# A minibinder along the edge of SecB

The binder covered an exposed β-strand of the protein-export chaperone SecB, along with the adjoining sheet face and nearby helices.

Target sequence: MAENENTQNTDAQAAQQEGQQQGPSFALQRIYLKDSSFESPKTPDVFRGQWAPRISFNLNTSNSKVSEGVYEVVLRLTIEAKQEDNVAFLCEVQQAGIFTCDGFNEADLERVLATVCPNILFPYARETVDALVTRGSFPAVMLAPVNFDAVYAQSKQQQQNGENGAAAQTQGAAN

Starting binder: QSEEDLSLRERAKKRLEKEIEEAKRKGEKGKILMNRFIEYVYDKNGNQKLVKEERLMYTVKKQ

Predicted structure:
Amino acid sequence: MAENENTQNTDAQAAQQEGQQQGPSFALQRIYLKDSSFESPKTPDVFRGQWAPRISFNLNTSNSKVSEGVYEVVLRLTIEAKQEDNVAFLCEVQQAGIFTCDGFNEADLERVLATVCPNILFPYARETVDALVTRGSFPAVMLAPVNFDAVYAQSKQQQQNGENGAAAQTQGAAN
Amino acid sequence: QSEEDLSLRERAKKRLEKEIEEAKRKGEKGKILMNRFIEYVYDKNGNQKLVKEERLMYTVKKQ
């Protein structure tokens, strides 16, 4: 019965001792623009008249396992500005990051991927949207802040109610 | 019916539904898909008024 006789080698034992800072680890490995687009189909006439648009904003997040303890999180922001039912511009940004989330239990991992990671990505995505919109010669759009912690807390309540009643609840206050 | 004819709200909802179906098919237990839709109106002075907000959240269950 060979019980780690090969691991008594100085290199193997030193590597184990030096590398054993066990516990959850979290790191941003890479942050990148995965995709972006901007279009303004009614130029130049859209610049005539009063700028009083209807702005539709969609935010979407998702995550995918890349390998053990490594996840891609993608934050998608889509902004559509309409003036009298005509599209003035459409802008979409997909901001992504690769995160190390190693040693977390299931509940903590879920929380980190749903709150910490999107919170890190959001300022980058917002800046890219602002840059594209102003490059299109349109006024910057002031978006409501996103509280990912509050969104996650509401999701956990819906998850409890869904397991008891299976009802999807999509009620929330503005902001 | 083309997705290009759909409103942003309808396009986002269809995308979310497709993502949910894909996550279920792949068995991605615990995956969170969040979708939030917000609509503003701007007046002549540039003041923003929120006129609509919807929150849609889905957590992929076991199976």

The binder's first strand paired with SecB from Pro53 to Thr61, its helix lay across the sheet, and its second strand reached a target helix. All structures and binding effects here were computed rather than measured, and may be mistaken.

## The paired strand

The first prediction was that if the binder took on leucine in place of Met34, its engagement would likely be preserved. Leucine kept the backbone hydrogen bonds and the packing on target Val151, while added packing on Thr61 and Phe148 brought no evident benefit. The starting design remained the current lead.

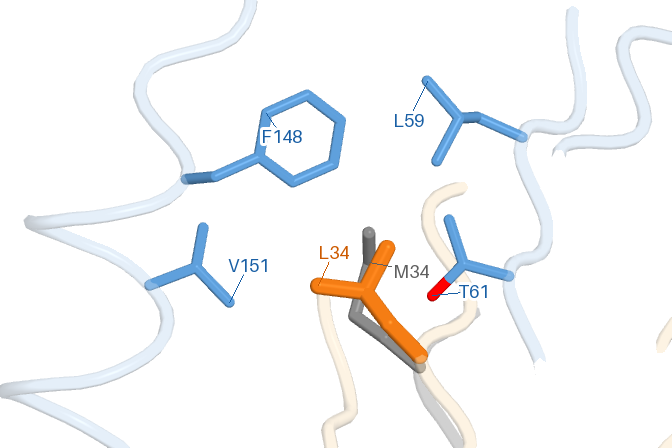
Leucine (orange) in place of Met34 (gray), with target Leu59, Thr61, Phe148 and Val151 (blue). Throughout, dashed lines are the polar contacts of just the one model drawn; the text follows the consensus of the predictions, so the two can differ.

With proline in place of Tyr42, the predicted hold was tighter. Tyrosine had packed on target Pro53 and Ile55 and paired with the Pro53 backbone. Proline, which lacks a backbone NH, rested on target Ala52 instead, while binder Gln48 bonded to the Pro53 backbone. Its rigid ring may have steadied the strand's end. This variant became the current lead.

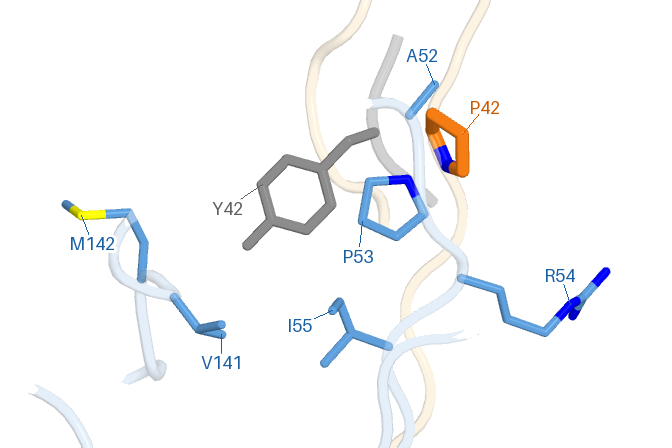
Proline in place of Tyr42, with target Ala52, Pro53 and Ile55.

On this new background, the binder bearing leucine in place of Met34 was predicted to perform like the current lead. It lost touch with target Ala114 but kept Val151 and the backbone bonds, so either hydrophobic side chain seemed adequate. Methionine stayed.

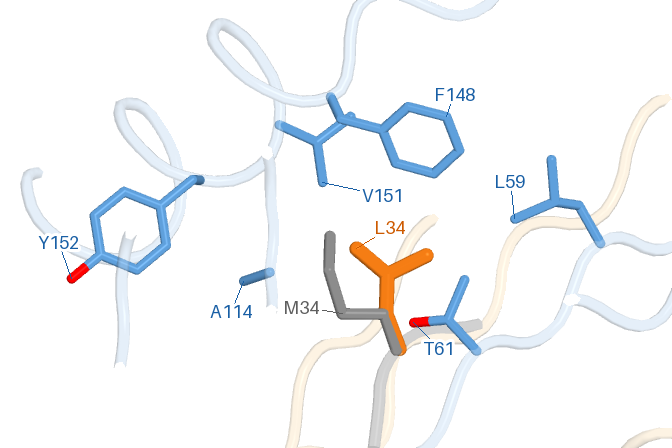
Leucine in place of Met34, with target Thr61, Ala114 and Val151.

Here arginine in place of Tyr40 kept predicted binding steady. Backbone pairing with target Ile55 survived, while packing on that residue gave way to a hydrogen bond with the target's Met142 backbone, perhaps an even trade. Tyrosine was retained.

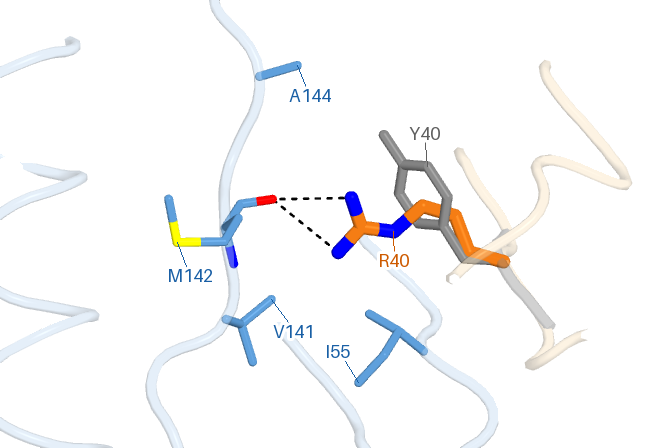
Arginine in place of Tyr40, with target Ile55 and Met142.

## The helix and its neighboring strands

The variant with alanine in place of Ile20 was expected to bind less avidly than the current lead. Neither residue made lasting contact with SecB, though binder Thr59 lost its hydrogen bond to target Glu110. The larger side chain may have supported the binder's own fold.

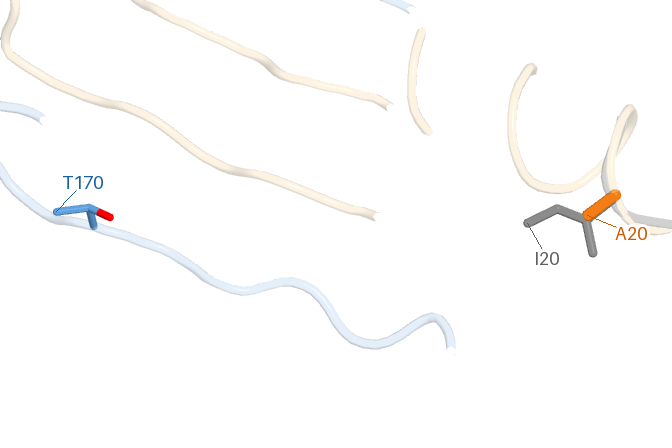
Alanine in place of Ile20, with target Thr170.

If the binder took on phenylalanine in place of Leu8 and aspartate in place of Glu39, its engagement was predicted to suffer. Phenylalanine covered the same patch as leucine. The shorter aspartate still bonded to target Ser56 but lost the packing and salt bridge with Arg54. That loss was a plausible cause, although neither change was tested alone.

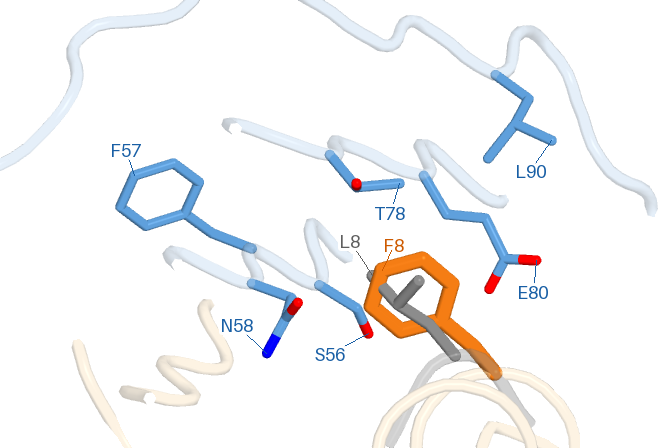
Phenylalanine in place of Leu8, with target Ser56, Asn58, Thr78 and Glu80.

With phenylalanine in place of both Ile32 and Tyr58, the modelled hold was looser. At position 32, the ring kept target Ala114 but exchanged Glu110 for Tyr152, and binder Thr59 also let go of Glu110. Binder position 58 had little target contact before or after. The cost could not be assigned to either change.

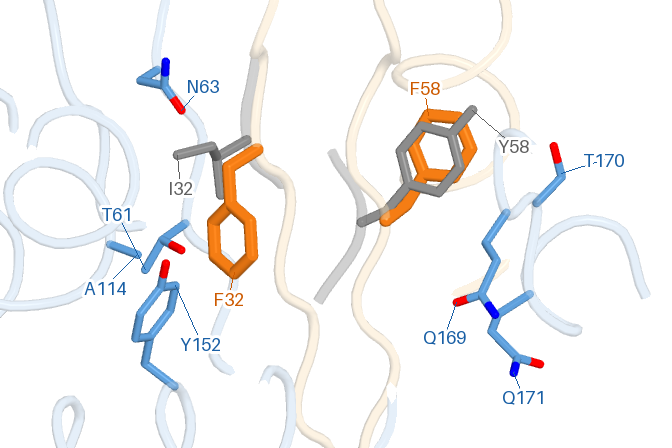
Phenylalanine in place of Ile32 and Tyr58, with target Asn63, Ala114, Tyr152 and Thr170.

The binder bearing glutamate in place of Arg15 underperformed the current lead in the predictions. Arginine had lain against target Arg76, despite their like charges, and formed a salt bridge with Glu92. Glutamate only grazed Arg76 and lost the bridge, suggesting that pairing with Glu92 outweighed the repulsion.

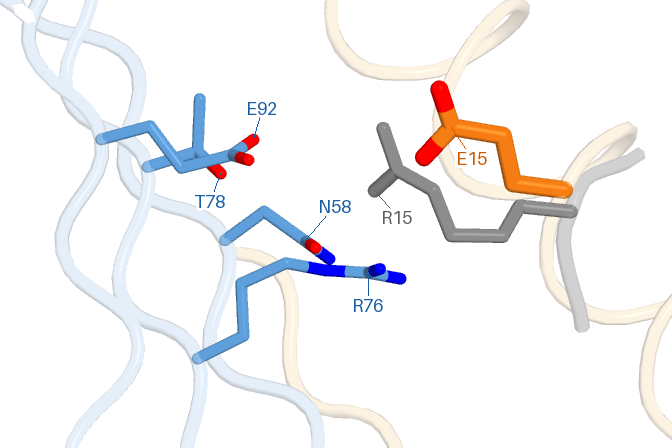
Glutamate in place of Arg15, with target Arg76 and Glu92.

## The strand edge and its flanks

Here arginine in place of Lys31 lowered computed binding. Arginine kept the positive charge and the packing on target Asn63, even adding a hydrogen bond to its backbone. The contacts did not explain the decline.

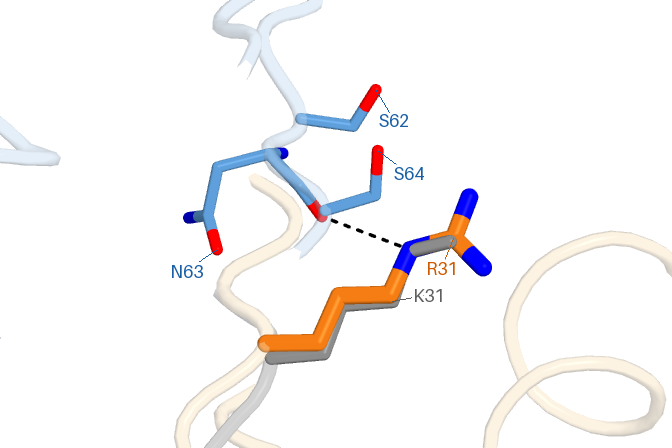
Arginine in place of Lys31, with target Ser62, Asn63 and Ser64.

The variant with glutamine in place of Ile38 was expected to bind more avidly than the current lead. Both residues paired with the backbone of target Phe57 and packed against it, and binder Glu39 lost its bond to target Ser56, so the contacts offered no clear reason for the gain. Gln38 joined Pro42 in the current lead.

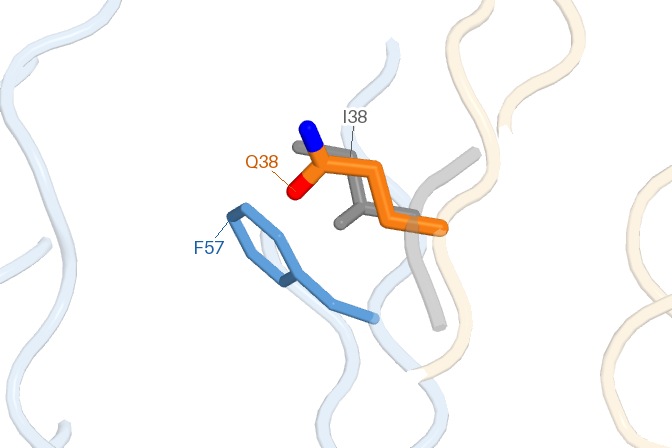
Glutamine in place of Ile38, with target Phe57.

If the binder took on phenylalanine in place of Ile32 and isoleucine in place of Arg55, its engagement was predicted to be preserved. The ring left target Glu110 for Tyr152 and Ser155 while keeping Ala114. Position 55 gave up its hydrogen bond to target Gln154 and merely brushed Val151. The changes may have been individually neutral or mutually offsetting, and neither was kept.

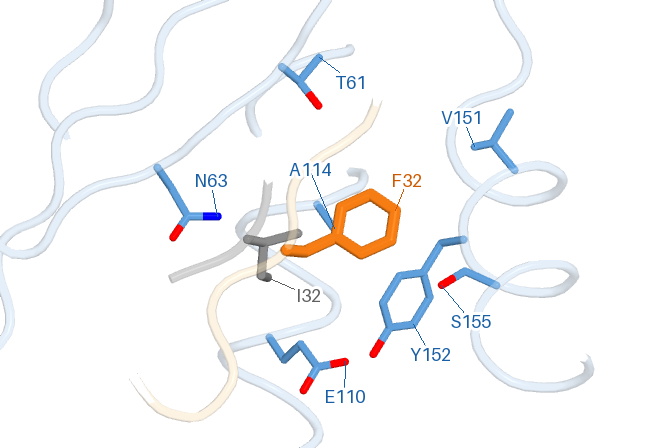
Phenylalanine in place of Ile32, with target Glu110, Ala114, Tyr152 and Ser155.

With phenylalanine in place of Leu16 and arginine in place of Tyr40, the predicted hold was neither tighter nor looser. Position 16 only skimmed target Asn60 either way. Arginine again lost packing on target Ile55 but kept the backbone pairing, suggesting that the tyrosine ring was dispensable. The current lead stood.

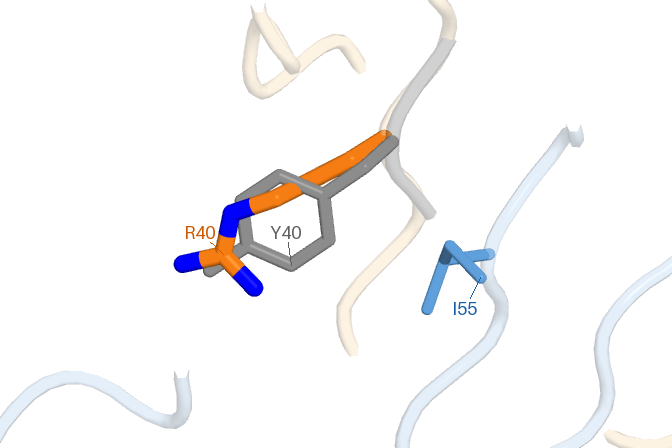
Arginine in place of Tyr40, with target Ile55.

The binder bearing asparagine in place of Leu16 and glutamine in place of Ile32 was predicted to underperform the current lead. Asparagine bonded to target Asn60, and glutamine to the backbones of Asn63 and Glu110, but packing on target Ala114 disappeared. Polar groups must shed water to form such bonds, which may have offset their value, though neither change was isolated.

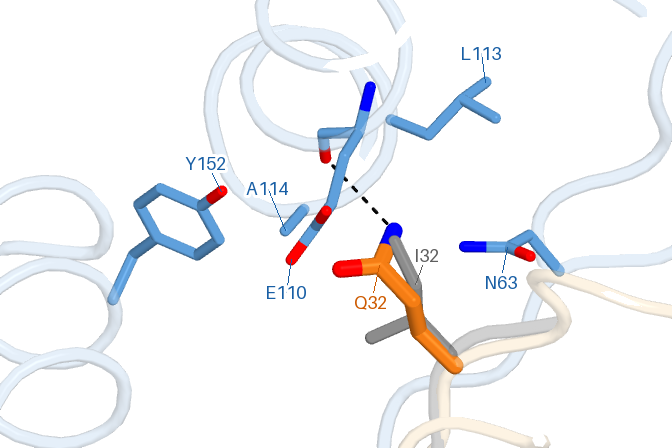
Glutamine in place of Ile32, with target Asn63, Glu110 and Ala114.

Here serine in place of Tyr58 lowered predicted binding. Neither side chain held a stable target contact. Binder Thr59 lost its bond to target Glu110, but that had also happened in a neutral variant. Removing the ring may instead have disturbed the binder's internal packing.

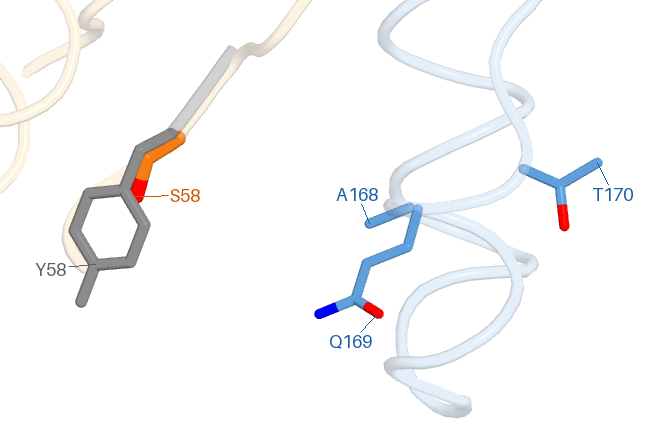
Serine in place of Tyr58, with target Ala168, Gln169 and Thr170.

The variant with glutamate in place of Lys31 was expected to bind far less avidly than the current lead. Packing on target Asn63 gave way to backbone pairing, and binder Ile32 lost its own bond to that residue. Farther off, binder Leu8 lost contact with target Asn58 and Thr78, hinting at a wider shift. Charge alone could not explain this position, since arginine had also fared worse.

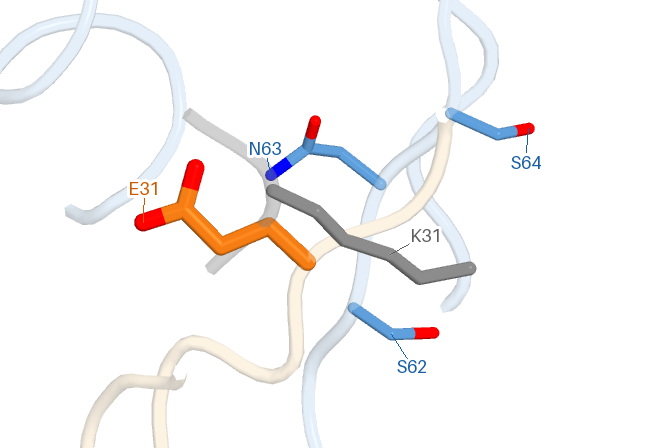
Glutamate in place of Lys31, with target Ser62, Asn63 and Ser64.

If the binder took on isoleucine in place of Phe37, its modelled engagement was impaired. The ring had rested on target Ser56, whereas isoleucine scarcely reached Phe57 and Asn58. Binder Glu39 also lost its salt bridge with target Arg54, so the ring may have helped position this stretch of strand.

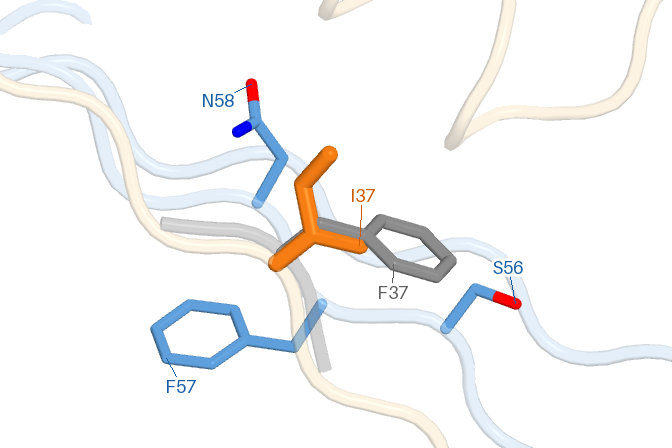
Isoleucine in place of Phe37, with target Ser56, Phe57 and Asn58.

## The hydrophobic patch and the second strand

With phenylalanine in place of Arg36 and tyrosine in place of Gln48, the computed hold was about the same. Phenylalanine added packing on target Phe57 and Leu59, and tyrosine on Pro53 and Ile55, with both positions keeping their hydrogen bonds. The extra contact brought no evident advantage, and neither change was carried forward.

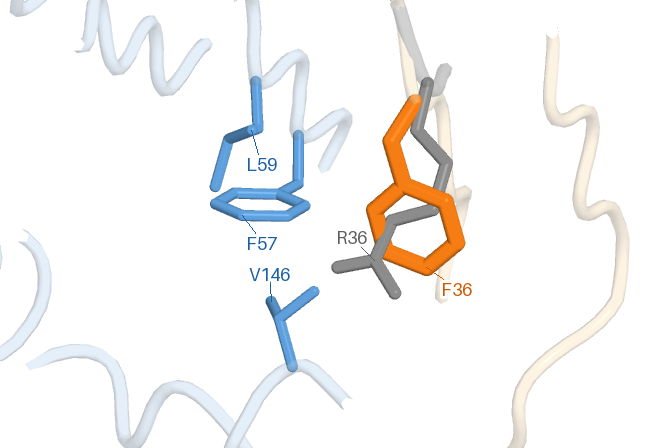
Phenylalanine in place of Arg36, with target Phe57, Leu59 and Val146.

The binder bearing phenylalanine in place of Met34 was predicted to match the current lead. The ring met target Leu59, Phe148 and Val151 as methionine had, and the backbone bonds persisted. As with leucine, this nonpolar patch seemed tolerant of different hydrophobic shapes. Methionine again stayed.

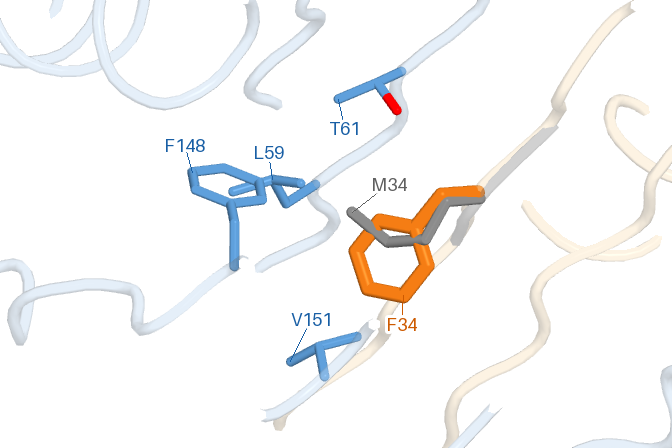
Phenylalanine in place of Met34, with target Leu59, Phe148 and Val151.

Here phenylalanine in place of Leu16 and lysine in place of Leu56 raised predicted binding. Position 16 still only grazed target Asn60, and position 56 had no lasting target contact, leaving the gain unexplained. Binder Phe16 had earlier appeared in a neutral pair, which pointed toward Lys56 without isolating it. Both changes were kept.

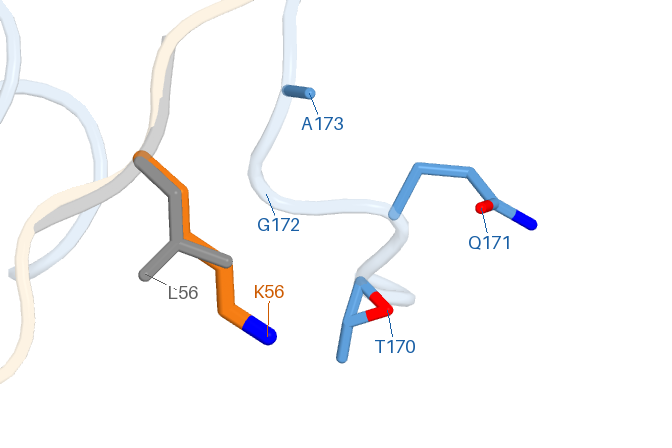
Lysine in place of Leu56, with target Thr170, Gln171, Gly172 and Ala173.

## The whole interface

The best design carried Phe16, Gln38, Pro42 and Lys56. It was predicted to bind far better than the start, with a confidently modelled interface.

Final binder: QSEEDLSLRERAKKRFEKEIEEAKRKGEKGKILMNRFQEYVPDKNGNQKLVKEERKMYTVKKQ

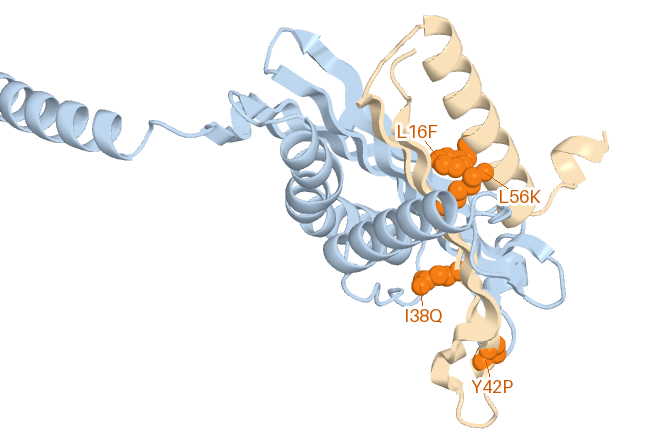
The final complex, with SecB pale blue, the binder pale orange and side chains that differ from the start as orange spheres.

The predictions favored a binder strand paired through positions 34, 36, 38 and 40 with target Thr61, Leu59, Phe57 and Ile55. Along it, they preferred lysine at 31, an aromatic ring at 37, glutamine at 38 and proline at 42. Position 34 accepted each hydrophobic residue tried, and 40 accepted tyrosine or arginine. Binder Arg15 suited target Glu92, while paired changes gave less certain support for isoleucine at 32, a glutamate at 39 long enough to reach target Arg54, and binder Phe16 with Lys56.

The predictions disfavored glutamate at binder position 15 and especially 31, as well as small replacements for Ile20 and Tyr58, even though those binder residues scarcely met SecB. Extra hydrogen bonds or aromatic contacts were not, by themselves, a reliable sign of better predicted binding.